# Mutating a nanobody against a Bacillaceae DUF3939 protein

A phenylalanine on a β-strand lies near the middle of the site considered here, between a helix and loop on one side and an acidic patch on the other. The target was a DUF3939 domain-containing protein from Bacillaceae, and the binder a 124-residue nanobody. All structures and binding changes came from computational prediction, with nothing measured in the laboratory.

Target sequence: MFFRKARKENKKKEEEEEEVVKEIEATIEEVRTAVNEFALNLDNGISLRSIVLDTHEIDFELLHSYLGGKPNKPFYMSKETFEVFEDPDYPKHIDHCQIACDQYFLETGEEPIVQGDKTRTISYFKLKNYLVKNPPFELFLDPNDRMVTHRKKSN

Starting nanobody: QVQLVESGGGLVQAGDSLRLACAASGISISNAAMGWFRQAPGKEREYIARIRPVGGITYYADSVKGRYTISRDNAKNTAYLQMNSLKPEDTANYYCAAVLGYYRTDDESDYQYWGQGTQVTVSS

Co-folded model of the target and the binder:
């Protein structure tokens, strides 16, 4: 009895050691590249959202082979824009705002931006019927693809 | 190996409609922004339409707005460009392009994958 249990525990330990993935330092650019390479290998119809946890954290169990290991810090991704972040606060608010902007545009034919604002600041007042909670920071609408971004465009 | 193959080009008369298709292989377009560009003889390549991977939001250049419709069928891994009310000035080689992940989509240098082009000729 003890021999069988000890052998099974040794085999399990060997399997766990074979599954251990080293921790690495990774730049956000390296993570972006790994996400793109992973997306190339996805079957048709499978969404890249599949690597995004409910917390918006990227699931590196699926990506570590594209990086040579698991990053030693978390990275996050927006589900609506597929943008990678180091900051956990941005992807949730960007996703909610993107959905709101898209619905506003589809219903009205207009962009929900502050009138005359060259930096294209999103108007949360215009989105009052589409957005449950205003993001705690300014967001901007890219003029070429209507993607929501936290990056303010220079004049 | 990623390939984009355009089809549906040809010779048509002014006022006609035409539908271009861009069949993708080696890439899932459900995760890509898809764009259409065109190049008329002696002119620079012109960005004309795109569709985002999520949400179905589209963008069109002013020269084609209201006449062209970009769409996608993720199950067939194919993007489309419906072109209505064609004019002689729409004569060009039409290119499909794709970019995965986070993207900028109105500059041809941002697109990772390109088709070979399909010729559309609109006679008066």

Residues are numbered sequentially along each chain, without an antibody numbering scheme. Every mutation was in the binder, and each variant was built on and compared with the reference, the best design up to that point.

## V54T

Val54, in CDR2, rested against target Glu80 and Phe82. Adding V54T was predicted to tighten binding, and the variant became the reference. Threonine kept both contacts and hydrogen-bonded to the Glu80 backbone, probably because it offers a hydroxyl within a valine-like shape.

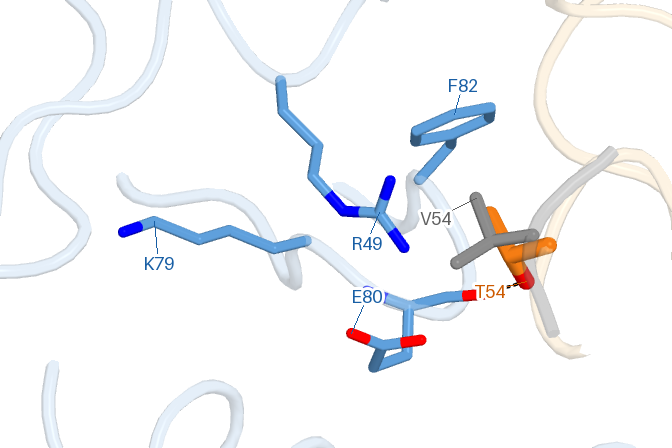
V54T beside target Glu80 and Phe82, with the old side chain gray, the new one orange and target residues blue. These views use one predicted model apiece and draw its polar contacts as dashes; the text counts only contacts that most of the models share.

## N31F+R52S+Y59Q

Asn31, in CDR1, hydrogen-bonded to the backbone of target Ile46 and Leu48. In CDR2, Arg52 formed a salt bridge with target Asp102 and hydrogen bonds to Gln98 and the Arg146 backbone, while Tyr59 lay against target Asn144. Together, the mutations greatly decreased predicted affinity. The complex could not be modelled reliably. Losing two polar networks was a plausible cause, although no single mutation could be blamed.

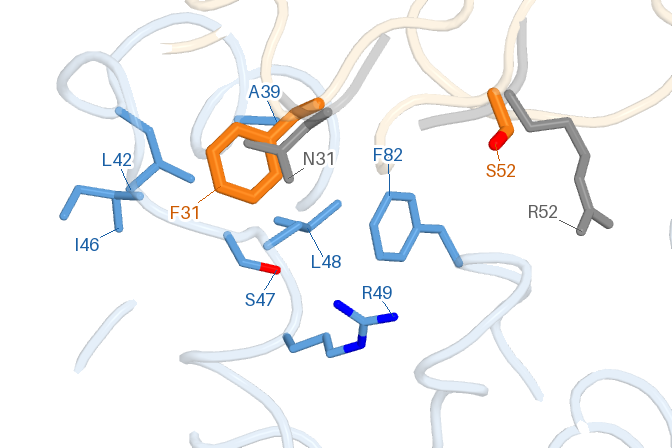
N31F and R52S, with the variant laid onto the earlier pose, near target Ile46, Leu48 and Phe82.

## T54V+I57G

Thr54 bonded to the target's Glu80 backbone, and Ile57, also in CDR2, contacted target Asp102, Leu106 and Arg146. Placed in the reference, this pair shifted predicted binding strongly for the better and was carried forward. Val54 gave up the hydrogen bond, Gly57 only grazed target Asp145 and Arg146, and binder Tyr103 gained contact with Asp145. Because position 54 had returned to its starting residue, the gain pointed to I57G. Removing a branched side chain may have let the loops settle against this charged surface.

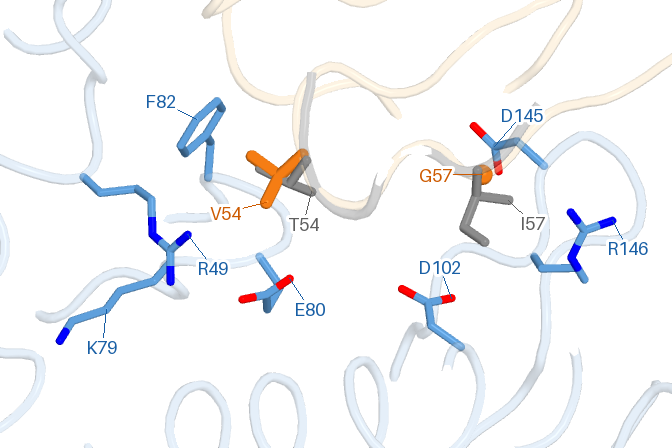
T54V and I57G, with target Glu80, Phe82, Asp102, Asp145 and Arg146.

## N31Y

Besides its two hydrogen bonds, Asn31 fitted against target Ser47 and Leu48. The predicted verdict on N31Y was a severely impaired binder. Tyrosine reached target Arg32, Val35, Asn36, Leu48 and Phe82, but the pose shifted, the Ile46 and Leu48 bonds disappeared, and binder Pro53 left Phe82. The ring was probably too large for a place suited to a small amide.

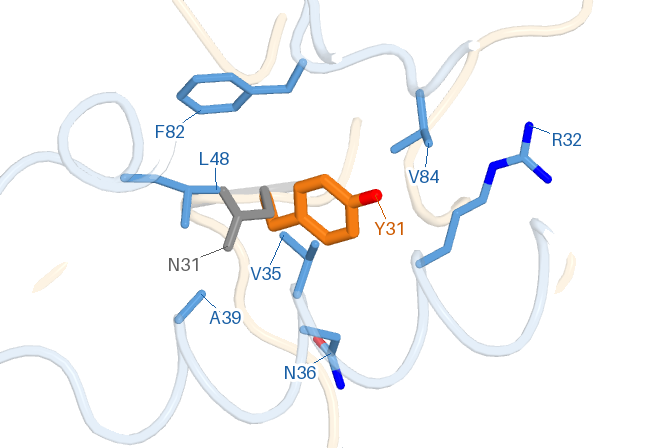
N31Y, with the old binder laid onto the new pose, among target Arg32, Val35, Asn36, Leu48 and Phe82.

## Y102D+D106Q

In CDR3, Tyr102 lay against target Phe82 and Glu83 and hydrogen-bonded to Arg151, while Asp106 bonded to target Asn144. Adding both mutations was expected to weaken binding. The new aspartate formed a salt bridge with target Arg32, and the glutamine bonded to target Asp142 and Asn144. These gains apparently did not repay the loss of the aromatic contacts and of binder Tyr103's contact with target Asp145.

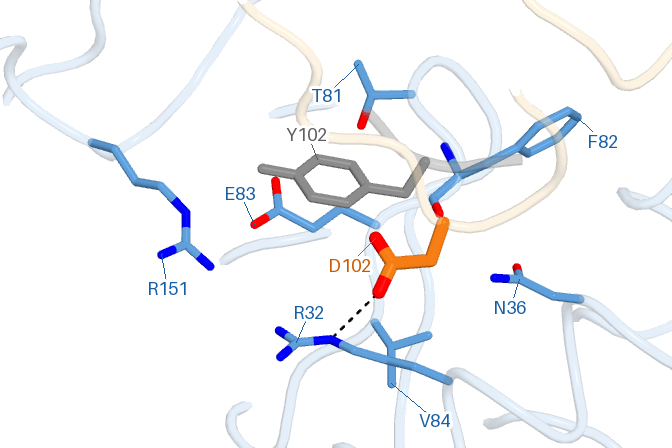
Y102D, with target Arg32, Asn36, Phe82, Glu83 and Arg151.

## Y103F

Tyr103, in CDR3, hydrogen-bonded to target Asp145 and lay against Met147. Within the binder, Y103F sharply decreased predicted affinity. Phenylalanine left both partners and only brushed target Asn36, and binder Tyr102 lost its bond to target Arg151. Since only a hydroxyl had been removed, that group probably held the ring at the acidic loop.

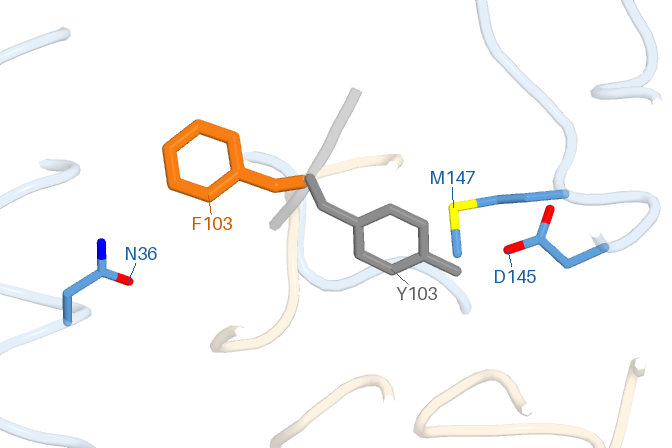
Y103F, with target Asn36, Asp145 and Met147.

## G57I+Q112D

Gly57 made only marginal contact with target Asp145 and Arg146, as did CDR3 Gln112 with target Asn36. In the reference, these mutations shifted modelled binding very unfavorably. Isoleucine again met target Asp102 and Leu106, binder Tyr103 lost its hold on target Asp145, and Asp112 found no lasting partner. This mirrored the I57G result and suggested that bulk at 57 disturbed CDR3, although Q112D may have contributed.

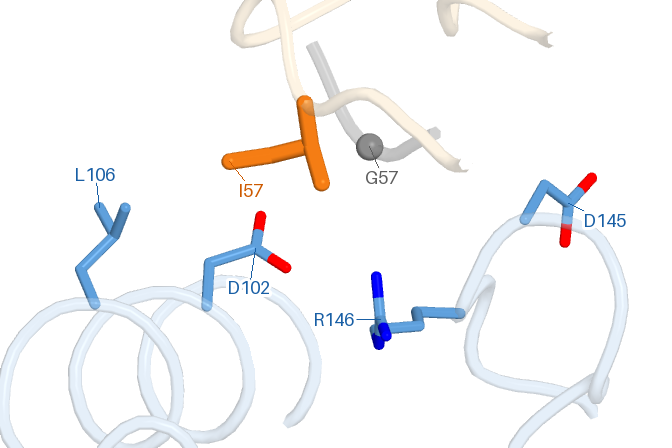
G57I, with target Asp102, Leu106, Asp145 and Arg146.

## G26Y+L100F+Y103F

CDR1 Gly26 skimmed target Leu40, CDR3 Leu100 sat on the target helix at Ala39 and Leu40, and Tyr103 engaged target Asp145 and Met147. This variant was predicted to be a much poorer binder. Tyr26 added little, Phe100 extended to target Asn36, and Phe103 had no stable contact. The missing hydroxyl, already costly alone, could have accounted for the decline.

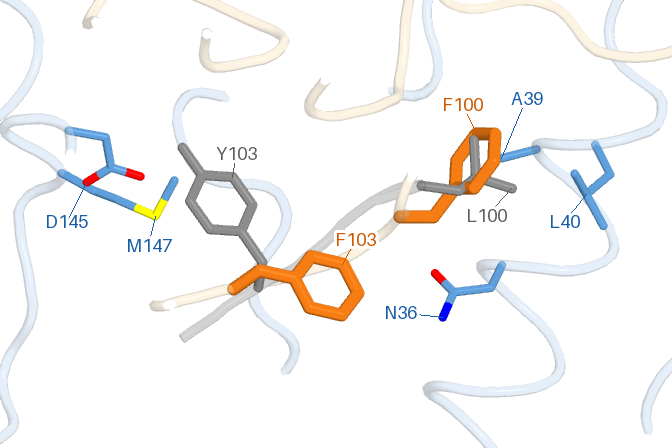
L100F and Y103F, with target Asn36, Ala39, Leu40, Asp145 and Met147.

## G55K+L100Q+Y103R

CDR2 Gly55 lay at the edge of target Asp102, with Leu100 still on the target helix and Tyr103 at target Asp145. Adding the three mutations was predicted to make binding far weaker. No credible pose emerged, so the cause remained uncertain, but placing positive charges near target aspartates was evidently not enough.

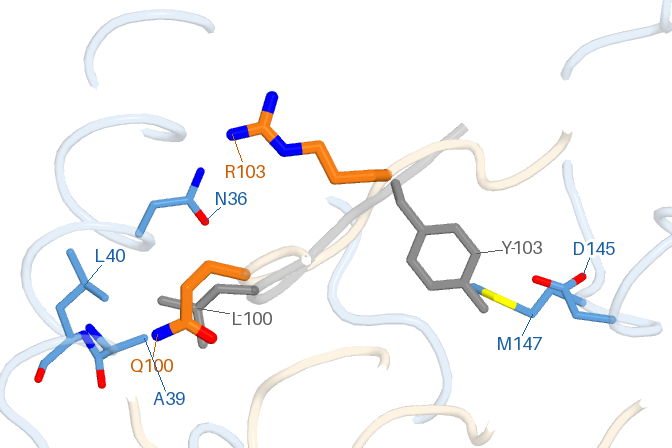
L100Q and Y103R, with target Ala39, Leu40, Asp145 and Met147.

## I27V+P53G

Ile27, in CDR1, lightly touched target Leu40 and Asn44, and Pro53, in CDR2, rested on target Phe82. The two changes decreased computed affinity drastically, leaving no dependable model of the complex. Glycine may have removed both a nonpolar contact and proline's restraint on the loop, though its effect was not separated from that of I27V.

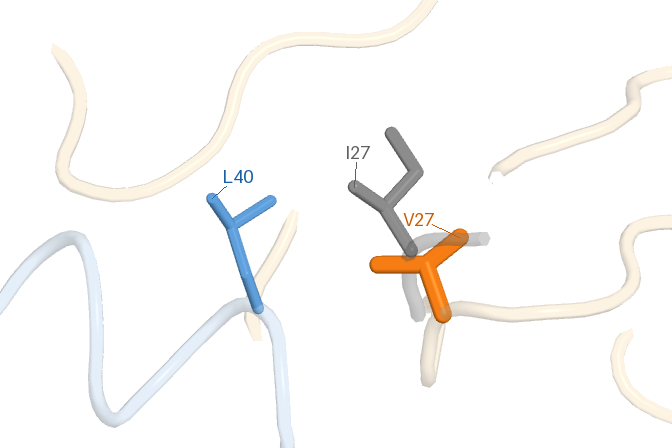
I27V beside target Leu40.

## I27H+T105Q+Y113F

Ile27 and CDR3 Tyr113 each grazed target Leu40, while CDR3 Thr105 had no consistent partner. These mutations shifted predicted binding favorably and gave a new reference. His27 lay against target Leu40 and hydrogen-bonded to its backbone and to Asn41. Phe113 closed onto Leu40, and Gln105 just reached target Lys153. Binder Ser28 and Ser30 also gained bonds to the target backbone at Leu40 and Gly45, respectively. A better-seated CDR1 was a likely explanation, but the three contributions were not resolved.

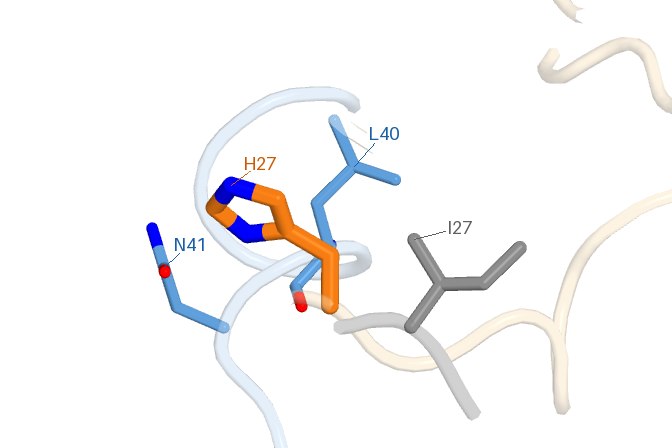
I27H, with target Leu40 and Asn41.

## L100F

Leu100 now contacted target Asn36 and Leu40. The predicted verdict on L100F alone was a markedly impaired binder. Phenylalanine covered target Ala39 and Leu40, but binder His27 lost its bond to target Asn41, and binder Ser28 its bond to Leu40. The larger ring may have nudged the helix away from CDR1.

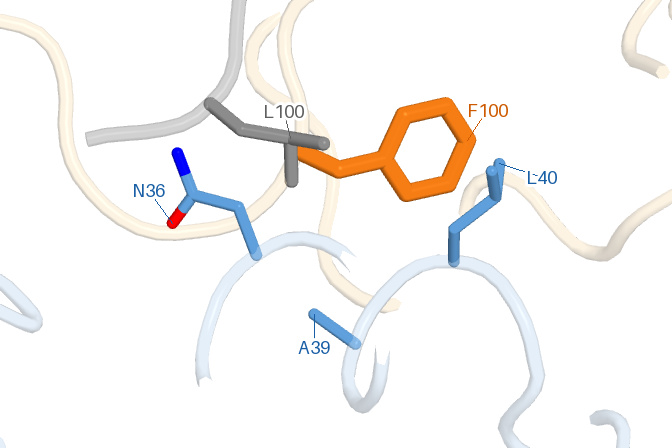
L100F against target Asn36, Ala39 and Leu40.

## R52H+G55Q

Arg52 still linked target Gln98, Asp102 and Arg146, with Gly55 just touching Asp102. Adding this pair was expected to weaken binding severely. As with the earlier variant lacking Arg52, no trustworthy pose resulted. Histidine, shorter and mostly neutral, probably could not span these partners, although G55Q was a second possible cause.

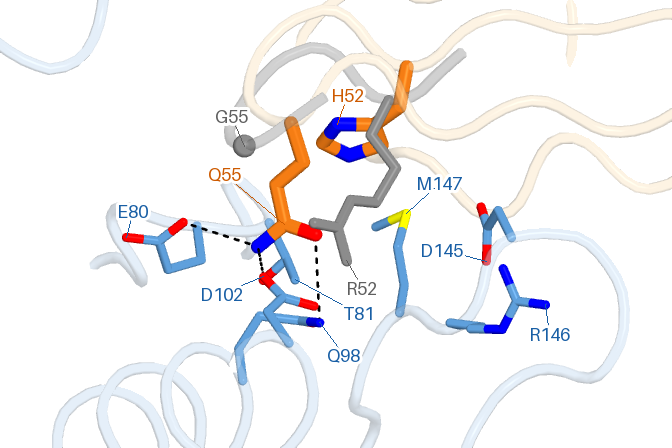
R52H and G55Q, with target Gln98, Asp102, Asp145, Arg146 and Met147.

## S30M

Ser30, in CDR1, hydrogen-bonded to the backbone of target Gly45. Within the binder, S30M greatly reduced predicted affinity. Methionine spread along target Gly45, Ile46 and Ser47 without that bond, and the bonds from binder His27 to target Asn41 and binder Ser28 to target Leu40 also vanished. The exposed backbone here seemed to prefer a small polar partner.

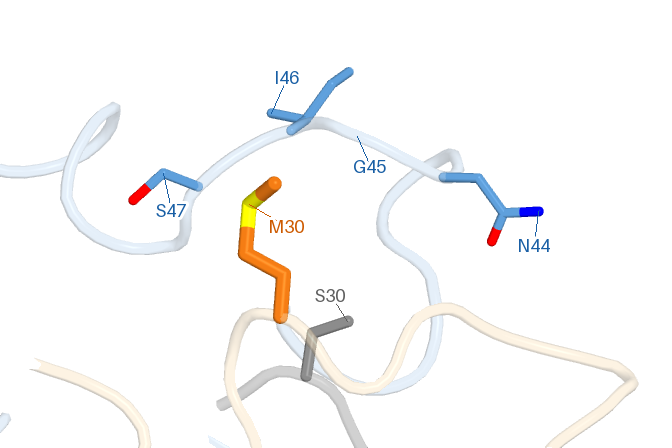
S30M along target Gly45, Ile46 and Ser47.

## S28W+N31K+G101N

Ser28 paired backbone to backbone with target Leu40, Asn31 bonded to target Ile46 and Leu48, and CDR3 Gly101 skirted target Asn36. Placed in the reference, the mutations moved modelled binding steeply for the worse. Trp28 leaned on Leu40 without the backbone bond, Lys31 kept only the Ile46 bond, and Asn101 bonded to target Arg32 and Asn36. Binder His27 lost its hold on target Leu40 and Asn41, suggesting that the larger side chains together displaced CDR1.

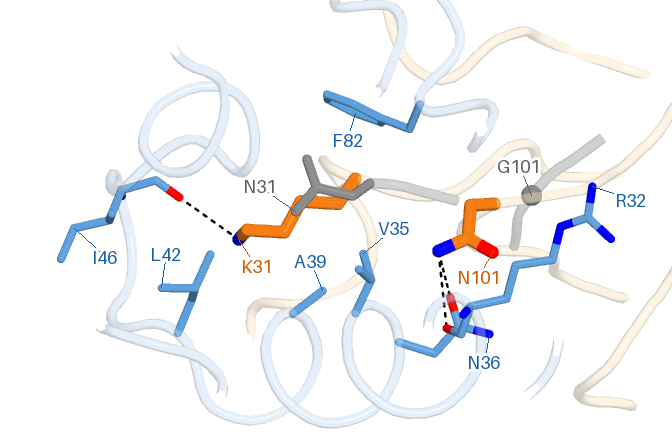
N31K and G101N, with target Arg32, Asn36, Ala39, Leu42 and Ile46.

## Y59T

Tyr59 lay against target Asn144. The Y59T variant was predicted to be an impaired binder. Threonine added hydrogen bonds to the backbone of target Asn144 and Asp145, but binder Tyr103 left target Met147, and binder Asp106 lost its salt bridge to target Lys153. The smaller residue may have reseated this loop at CDR3's expense.

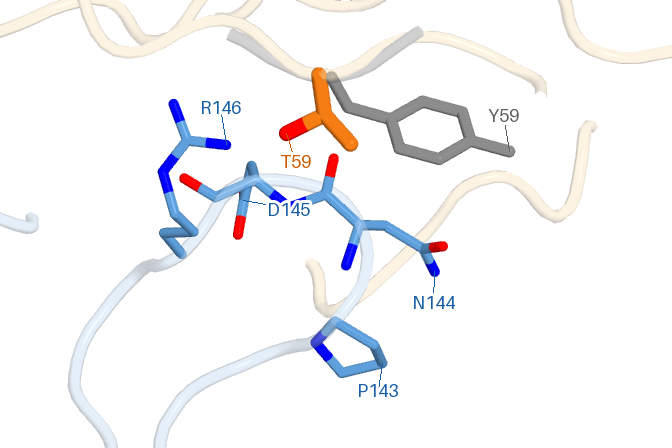
Y59T beside target Asn144 and Asp145.

## The final design and what the target favors

The best design carried I27H+I57G+T105Q+Y113F. It was predicted to bind far better than the starting nanobody, and its interface was modelled with confidence.

Final nanobody: QVQLVESGGGLVQAGDSLRLACAASGHSISNAAMGWFRQAPGKEREYIARIRPVGGGTYYADSVKGRYTISRDNAKNTAYLQMNSLKPEDTANYYCAAVLGYYRQDDESDYQFWGQGTQVTVSS

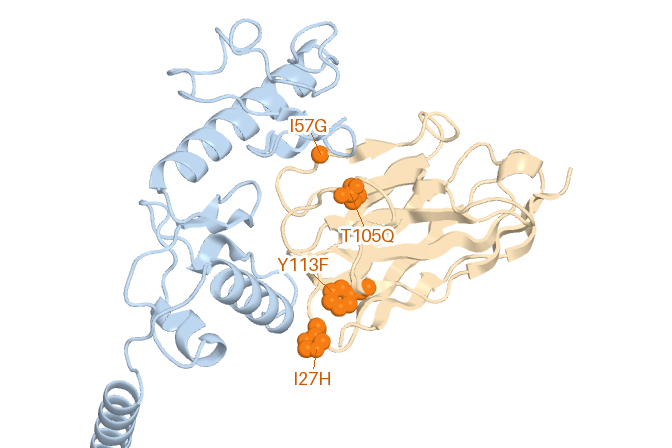
The final complex, with the target pale blue, the binder pale orange and side chains that differ from the start as orange spheres.

Along the target's Leu40–Leu48 stretch, the predictions favored a CDR1 that hydrogen-bonded to exposed backbone through His27, Ser28, Ser30 and Asn31, with small polar side chains at 30 and 31. Target Leu40 was best covered by binder Leu100 and Phe113, and target Phe82 by Pro53 and a compact valine or threonine at 54.

At the acidic patch, the favored binder kept Arg52 reaching target Asp102, although that arginine was never mutated alone, and had glycine at 57. Tyrosine was preferred at 59 and 103, although Tyr103's bond to target Asp145 was absent from the final model. The predictions argued against bulk at 30, 31 and 57, phenylalanine at 100 or 103, and new contacts made at the cost of the existing hydrogen-bond network.